Scientist: The target is a DUF3179 domain-containing protein from Acidobacteriota: MTSRRQWLLLPVAALFLRGEEERSLRGRLRQDAALPPAITAKDGRTVELEADEPTTAVLRDERLKDEDFEVLGRFRTPAVFVVDPIHERALFVWRGGQRLVVTYWCDVCSIRAWSPGKCQCCQEEMRVDLRDPSLREMDLK

The starting design is a 63-residue minibinder: QPPPAENFNEKEYEIYDFLRRHLPPRVLRRILRHYRRRGPGGRGFFRRFYDHFRRHPEDFDFD

This is the structural model for those sequences.
């Protein structure tokens, strides 16, 4: 014999789980040294980005300034978006209607990385390498 | 007795022999070219490349 409390609890639990889903935020990546990185959405609203240190390094990479950017994460408030950690590869640039994952590449050593900086082996600055995620196996091999 | 293309010391020769067995020839040539270009600093590069490749081969994409 099922109780009414059992049925009421099931719908409420489902709603709470839905509220924790990952979100996508897309718009123009804004960089100002005095301010946190931000995205300006199509409607003109500017959302501040919070992120871990390696992800913030990507968001502050001037080579990506003003790109049509997409980040994955969750809103903390309507004005603040918390970006997923760098290991979840949550950063994209849109070009020509194509969604490209942000990576970094050392041409000398053939090392791929997910945040900017100098190659650990050869000390040359790694270049930004925007990759098609649908070709991920070919591009990453 | 393999020919030392780069006037390697004994330790660098061991590294070279290991890399020759594990890298595509085109990549080995690129690494040796970079080693030559660095002059005295090339030994540090050669050792760091070897160490990183041994410890984290998953970071490399030679294709």
């Amino acid at each position: 014999m099922t109780s009414r409390r059992q049925w009421l609890l099931l719908p409420v639990a489902a709603l709470f789980l839905r509220g924790e889903e990952e979100r996508s935020l897309r718009g123009r990546l804004r960089q100002d040294a005095a301010l946190p990185p931000a995205i300006t959405a199509k409607d003109g609203r500017t959302v501040e980005l919070e992120a871990d240190e390696p992800t913030t390094a990507v968001l502050r990479d001037e080579r990506l300034k003003d790109e049509d950017f997409e980040v994955l994460g969750r809103f903390r408030t309507p004005a603040v978006f918390v970006v997923d950690p760098i290991h979840e590869r949550a950063l994209f640039v849109w070009r020509g209607g194509q969604r490209l994952v942000v990576t970094y590449w050392c041409d000398v050593c053939s090392i791929r990385a997910w945040s900017p900086g100098k190659c650990q082996c050869c000390q040359e600055e790694m270049r930004v390498d925007l990759r098609d995620p649908s070709l991920r196996e070919m591009d990453l091999k | 007795q393999p020919p030392p293309a780069e006037n390697f010391n004994e330790k660098e020769y061991e590294i070279y022999d290991f890399l020759r067995r594990h890298l595509p020839p085109r990549v080995l040539r690129r690494i040796l070219r970079h080693y030559r270009r660095r002059g005295p600093g090339g030994r540090g590069f050669f050792r760091r490349f070897y160490d990183h490749f041994r410890r984290h081969p998953e970071d490399f994409d030679f294709d």

How does it sit?

Colleague: All the structures and outcomes here are computed, not measured, and real binding may differ. On binder helix 2, R30 hydrogen-bonds to target S110 and the backbone of D107 and V108, while H34 rests on target V108 and C122, and R38 bonds to the C122 backbone. Helix 3 sets F45, R48, F49 and H52 against the target loops carrying C109, Q120, C121 and C122. The binder's tail follows a target strand, with D59 and D61 making backbone hydrogen bonds to target R112 and S110, and F60 and F62 lying on target I111 and S110.

Scientist: Is F62Y/D63H tolerated without loss of affinity?

Colleague: No, predicted affinity falls sharply. In the parent, meaning the best design so far, F62 touches target S110 and D63 has no steady partner. The variant cannot be placed reliably, so it is unclear whether the added hydroxyl or the lost charge matters.

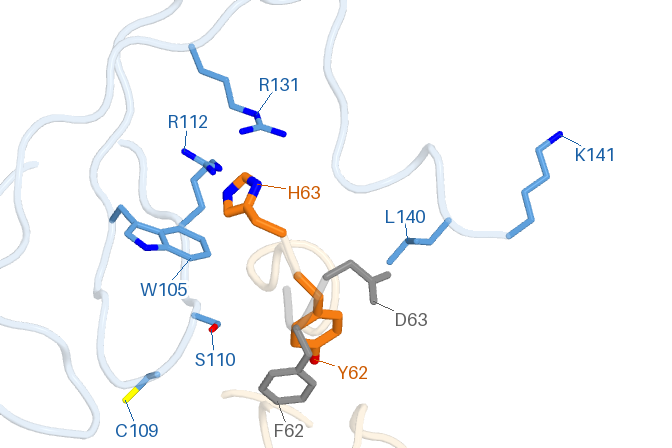
F62Y/D63H near target W105, C109, S110 and R112, with old side chains gray, new ones orange and target residues blue. The close-ups each come from a single predicted structure, whose polar contacts are dashed; the text counts only contacts that most of the models share.

Scientist: Is F45L/F62Q predicted to strengthen or weaken binding?

Colleague: To weaken it greatly. Binder F45 covers target C109, C121 and C122, and F62 meets S110. Losing both rings plausibly removes needed packing, though no dependable pose remains to show it.

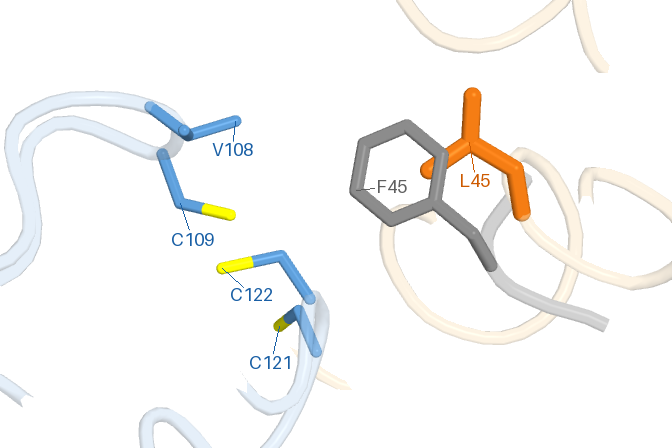
F45L overlaid on the parent's pose, beside target V108, C109, C121 and C122.

Scientist: If I drop R48L/D61R from the panel, would I miss a better binder?

Colleague: No, predicted binding declines, and the placement becomes uncertain. Leucine cannot reproduce R48's hydrogen bond to the target C121 backbone, and arginine at 61 would bring positive charge near target R112. Either could contribute.

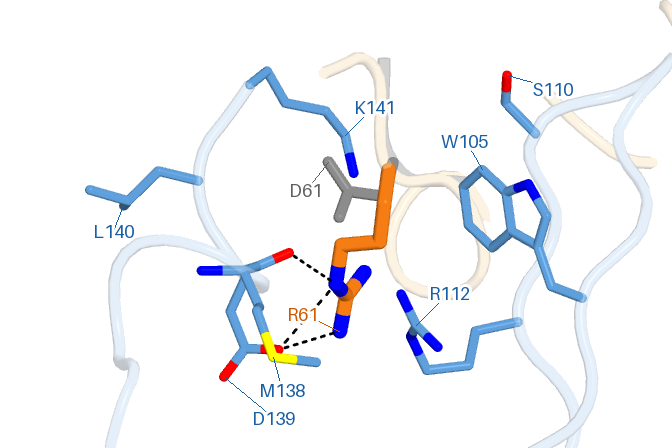
D61R with target W105, S110 and R112.

Scientist: Does F45Y/F49V leave binding intact?

Colleague: No, it is expected to impair binding severely. Both phenylalanines touch target C109 in the parent. A hydroxyl on one and a much smaller replacement for the other may spoil that nonpolar fit, but the variant's geometry is unresolved.

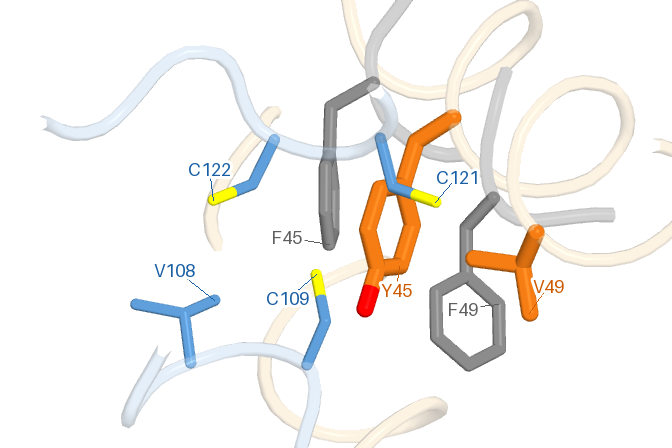
F45Y/F49V with target V108, C109, C121 and C122.

Scientist: True or false: L23I/V27I would cost the binder some binding.

Colleague: False; predicted binding improves, and this becomes the parent. Loop position 23 has no steady target contact either way, while the slightly larger I27 on helix 2 just grazes target S110. Elsewhere, binder R48 gains a bond to the target Q120 backbone and H52 reaches I111, although R30 and H34 lose some packing. That suggests an indirect effect on how the helices settle.

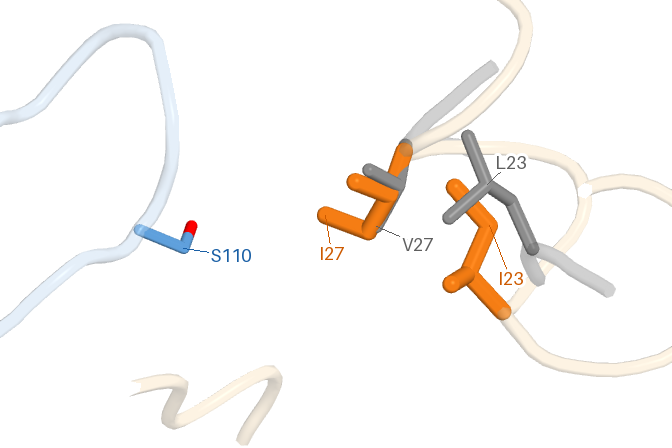
L23I/V27I with target S110.

Scientist: Can this parent take R30N/D61L without losing affinity?

Colleague: No, the computed loss is large, with no trustworthy pose. Asparagine is probably too short for R30's bonds to target V108 and S110. Leucine also cannot form the salt bridges D61 makes here with target R112 and R136.

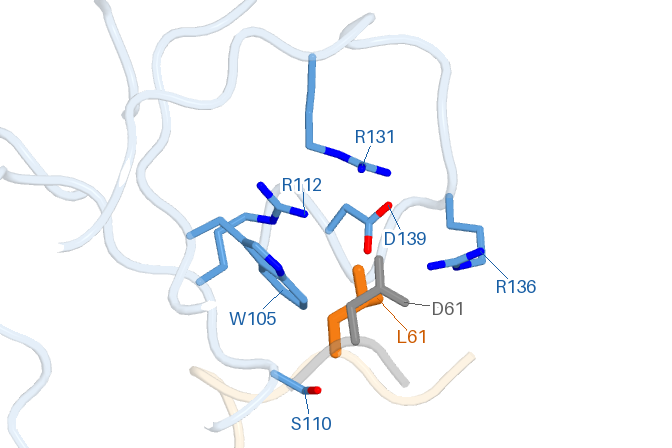
D61L with target W105, S110, R112, R131 and R136.

Scientist: Should H34L strengthen or weaken binding?

Colleague: It is predicted to weaken it a great deal. Both histidine and leucine rest on target V108 from helix 2, so the contacts don't explain the drop. The position may prefer a polar side chain despite its nonpolar neighbor.

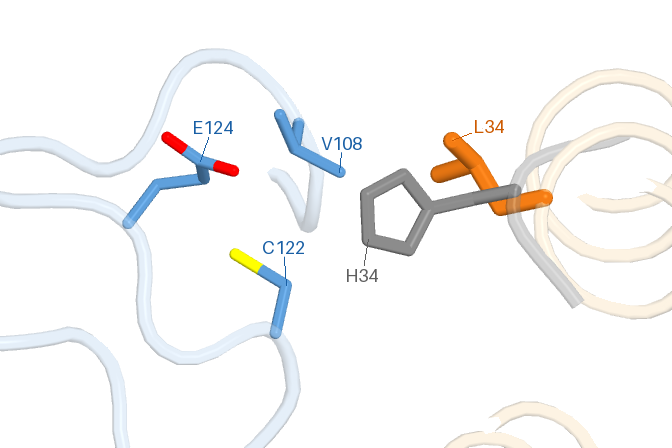
H34L with target V108, C122 and E124.

Scientist: Would leaving out H34R/H52F mean missing a better binder?

Colleague: No, modelled binding is much poorer. R34 still meets target V108, and F52 keeps the histidine's packing on target I111 and C121 while adding Q120. Binder R48, however, loses its bond to the Q120 backbone. Neither edit can be blamed separately.

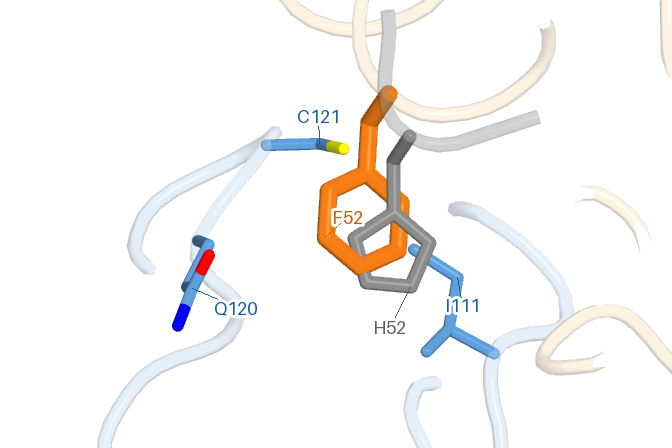
H52F with target I111, Q120 and C121.

Scientist: Does P3E preserve binding?

Colleague: Yes, predicted binding even improves, so P3E joins the parent. Neither proline nor glutamate in this N-terminal loop holds a target contact, though binder R30 regains packing on target V108. Added negative charge might help this arginine-rich binder, but that is conjecture.

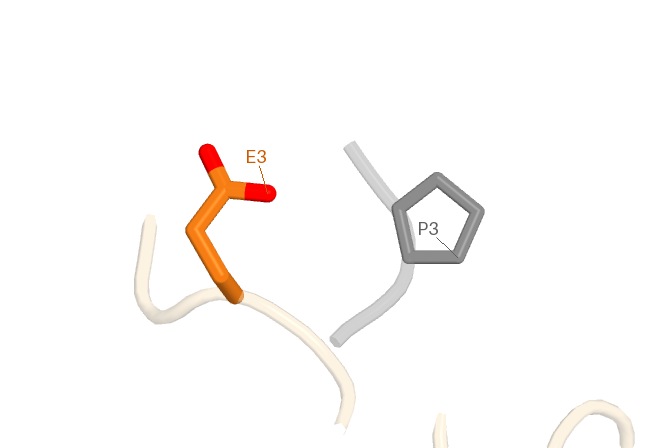
P3E, with the old binder overlaid on the new pose and no target residue close enough to draw.

Scientist: True or false: F60Q would give up some binding.

Colleague: True, and the predicted loss is heavy. F60 in the tail lies against target I111, and with polar glutamine there the binder has no convincing placement. Since this is a lone edit, that hydrophobic pairing looks like an anchor.

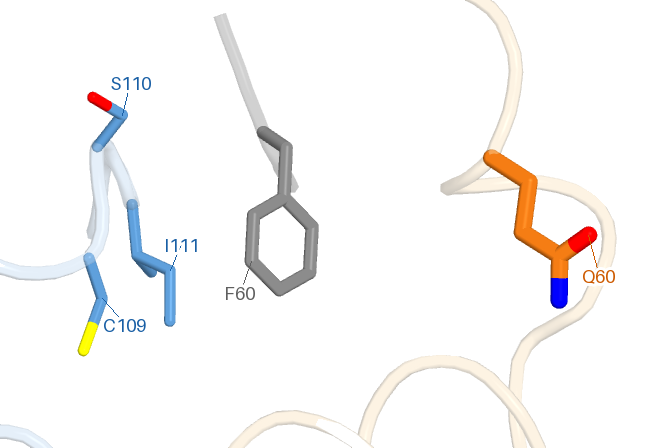
F60Q overlaid on the parent's pose, beside target C109, S110 and I111.

Scientist: What would you expect D61M to do to binding strength, if anything?

Colleague: I'd expect it to weaken binding. Methionine keeps the packing on target W105 and the backbone bond to S110, and adds contact with R112 and E137. It also removes a negative charge near target arginines, which may matter more than the extra packing.

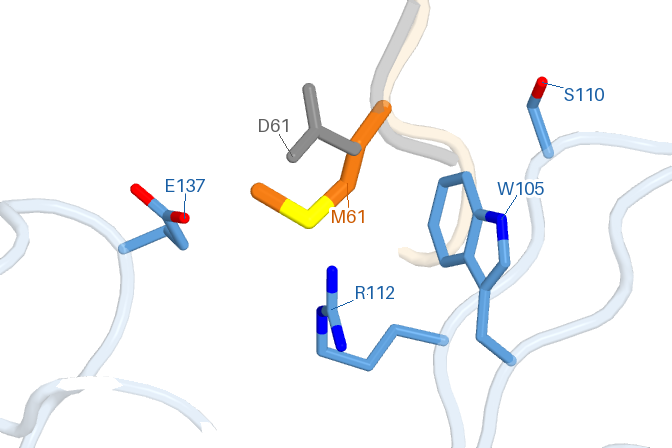
D61M with target W105, S110, R112 and E137.

Scientist: Is H34L/D59Q tolerated with no cost in affinity?

Colleague: No, predicted affinity drops steeply. L34 still touches target V108, and Q59 retains the backbone bond to target R112, so the contacts reveal little. H34L was very damaging alone and could account for this too.

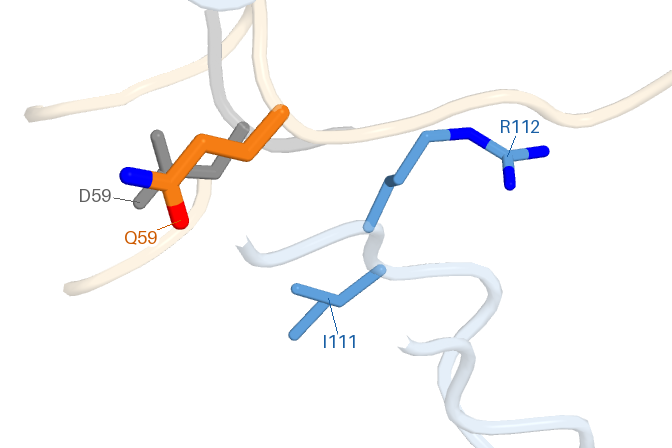
D59Q with target I111 and R112.

Scientist: Is I31L/D61E predicted to make binding stronger or weaker?

Colleague: Neither; predicted binding stays about level, and the parent stands. On helix 2, L31 adds target C109 to isoleucine's contact with V108. E61 keeps the aspartate's contacts and forms salt bridges with target R112 and R131, consistent with either acid suiting that spot. Binder F45 meanwhile slips off target V108.

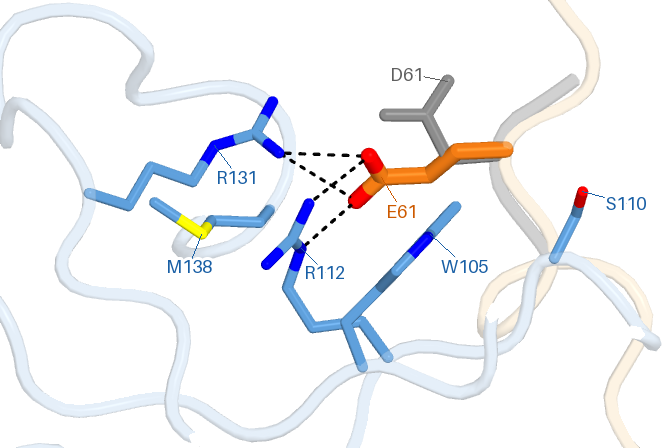
D61E with target W105, S110, R112 and R131.

Scientist: Suppose I skip R30I/R48I. Am I passing up a better binder?

Colleague: No, computed binding is far weaker, and no clear pose emerges. The parent's R30 bonds to the target backbone at D107 and V108, and R48 does so at Q120 and C121. Isoleucine's side chain has neither arginine's reach nor its hydrogen-bond donors.

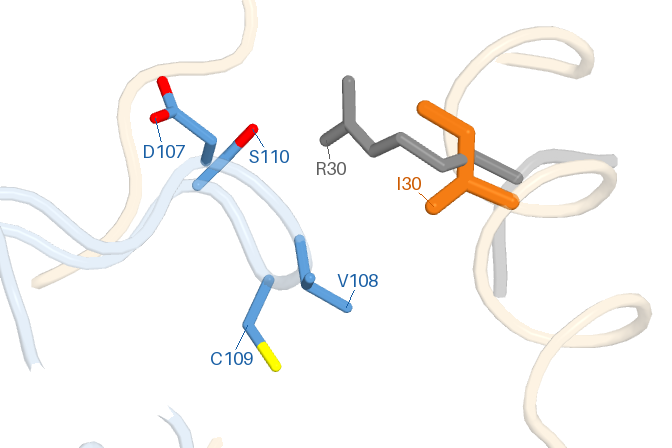
R30I overlaid on the parent's pose, beside target D107, V108, C109 and S110.

Scientist: Does R30K/F45Q keep binding intact?

Colleague: No, it is predicted to damage binding badly. Lysine keeps the charge but lacks the branched group that lets R30 bond in several directions. Glutamine replaces the ring covering target V108, C121 and C122. With both changed and the pose uncertain, I can't apportion the loss.

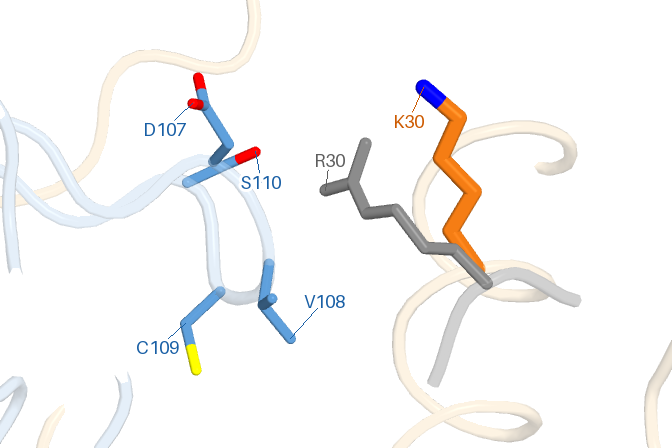
R30K with target D107, V108, C109 and S110.

Scientist: True or false: D59L would reduce binding.

Colleague: False; modelled binding is about the same, and the edit isn't carried forward. The hydrogen bond to target R112 runs between backbones, so leucine can keep it. New packing on target I111 brings no evident benefit.

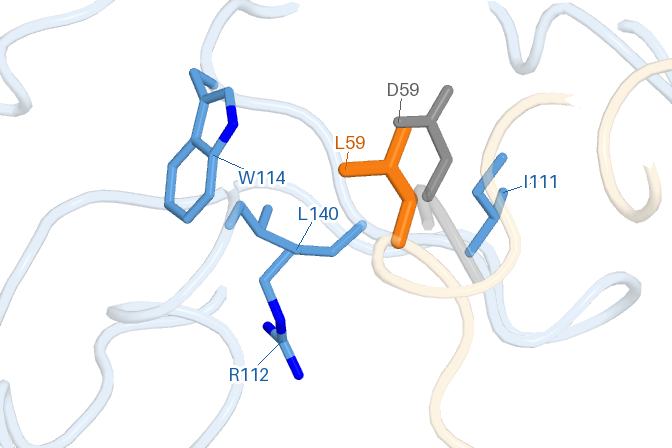
D59L with target I111, R112, W114 and L140.

Scientist: What effect on binding would you expect from K11E/H34E?

Colleague: It is expected to strengthen binding, and both edits enter the parent. Position 11 on helix 1 has no lasting target contact before or after, and E34 rests on target V108 as histidine did. Binder R38 gains packing on target C122, while R30 loses its bond to D107. The more negative charge may help, but neither edit is isolated.

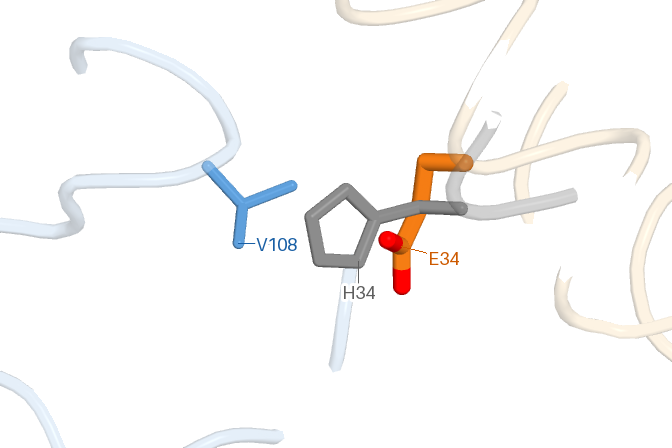
H34E with target V108.

Scientist: Does the parent tolerate E34Y/D61Y without losing affinity?

Colleague: No, predicted affinity falls. Y34 keeps target V108, adds C122 and hydrogen-bonds to E124. Y61 trades salt bridges with target R112 and R131 for packing on R112 and L140. The added contacts apparently don't make up for removing two acids.

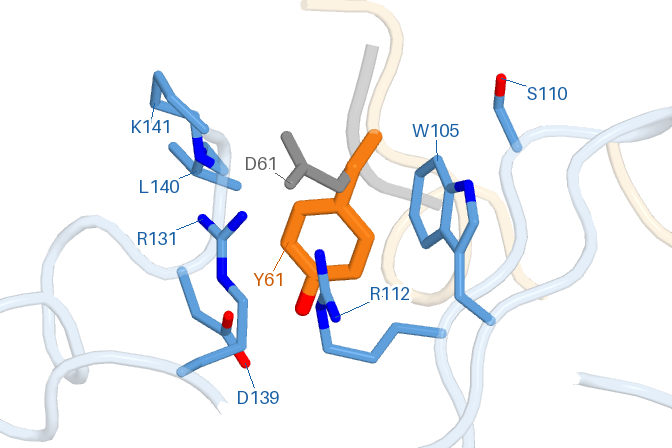
D61Y with target W105, S110, R112, R131 and L140.

Scientist: Which way is R30Y predicted to move binding?

Colleague: Sharply down in the prediction, with no reliable placement. The parent's R30 bonds to target S110 and the V108 backbone, and a rigid ring with a single hydroxyl probably cannot reproduce that arrangement.

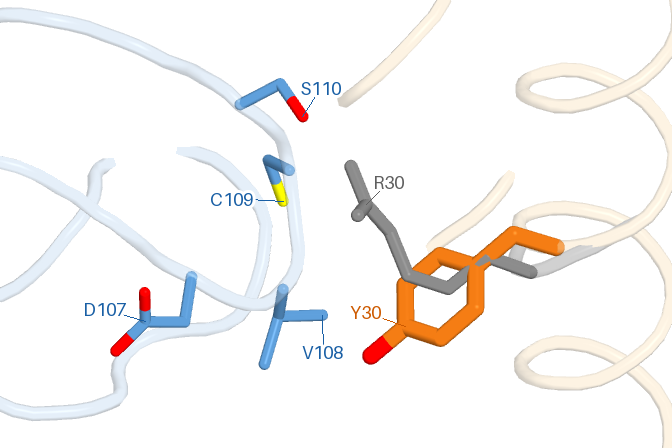
R30Y with target D107, V108, C109 and S110.

Scientist: Which design comes out best overall?

Colleague: The one carrying P3E/K11E/L23I/V27I/H34E, which is predicted to bind far better than the start, with a confidently modelled interface: QPEPAENFNEEEYEIYDFLRRHIPPRILRRILREYRRRGPGGRGFFRRFYDHFRRHPEDFDFD

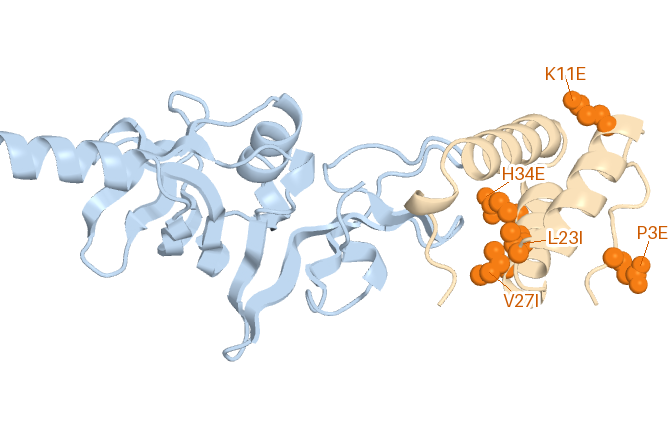
The whole final complex, with the target pale blue, the binder pale orange and side chains that differ from the start as orange spheres.

Scientist: So what does this target want from a binder?

Colleague: The predictions favor arginine at binder position 30, bonding to target V108 and S110, and phenylalanine at 60, against target I111. Single edits support both. They also favor keeping F45 and F49 over the target's cysteine-bearing loops, R48 at the C121 backbone, H52 beside Q120 and F62 on S110, though that evidence comes only from paired edits.

The tail should pair its backbone with the target strand. Binder position 59 accepts leucine as well as aspartate, whereas 61 does best with an acid facing target R112 and R131. At binder position 34, histidine or glutamate is favored. Outside the main contacts, the predictions prefer E3, the I23/I27 pair, and E11 together with E34.

They argue against leucine at 34, against replacing the interface phenylalanines with small or polar residues, and against exchanging the hydrogen-bonding arginines or the acid at 61 for hydrophobic bulk, even where that adds contacts.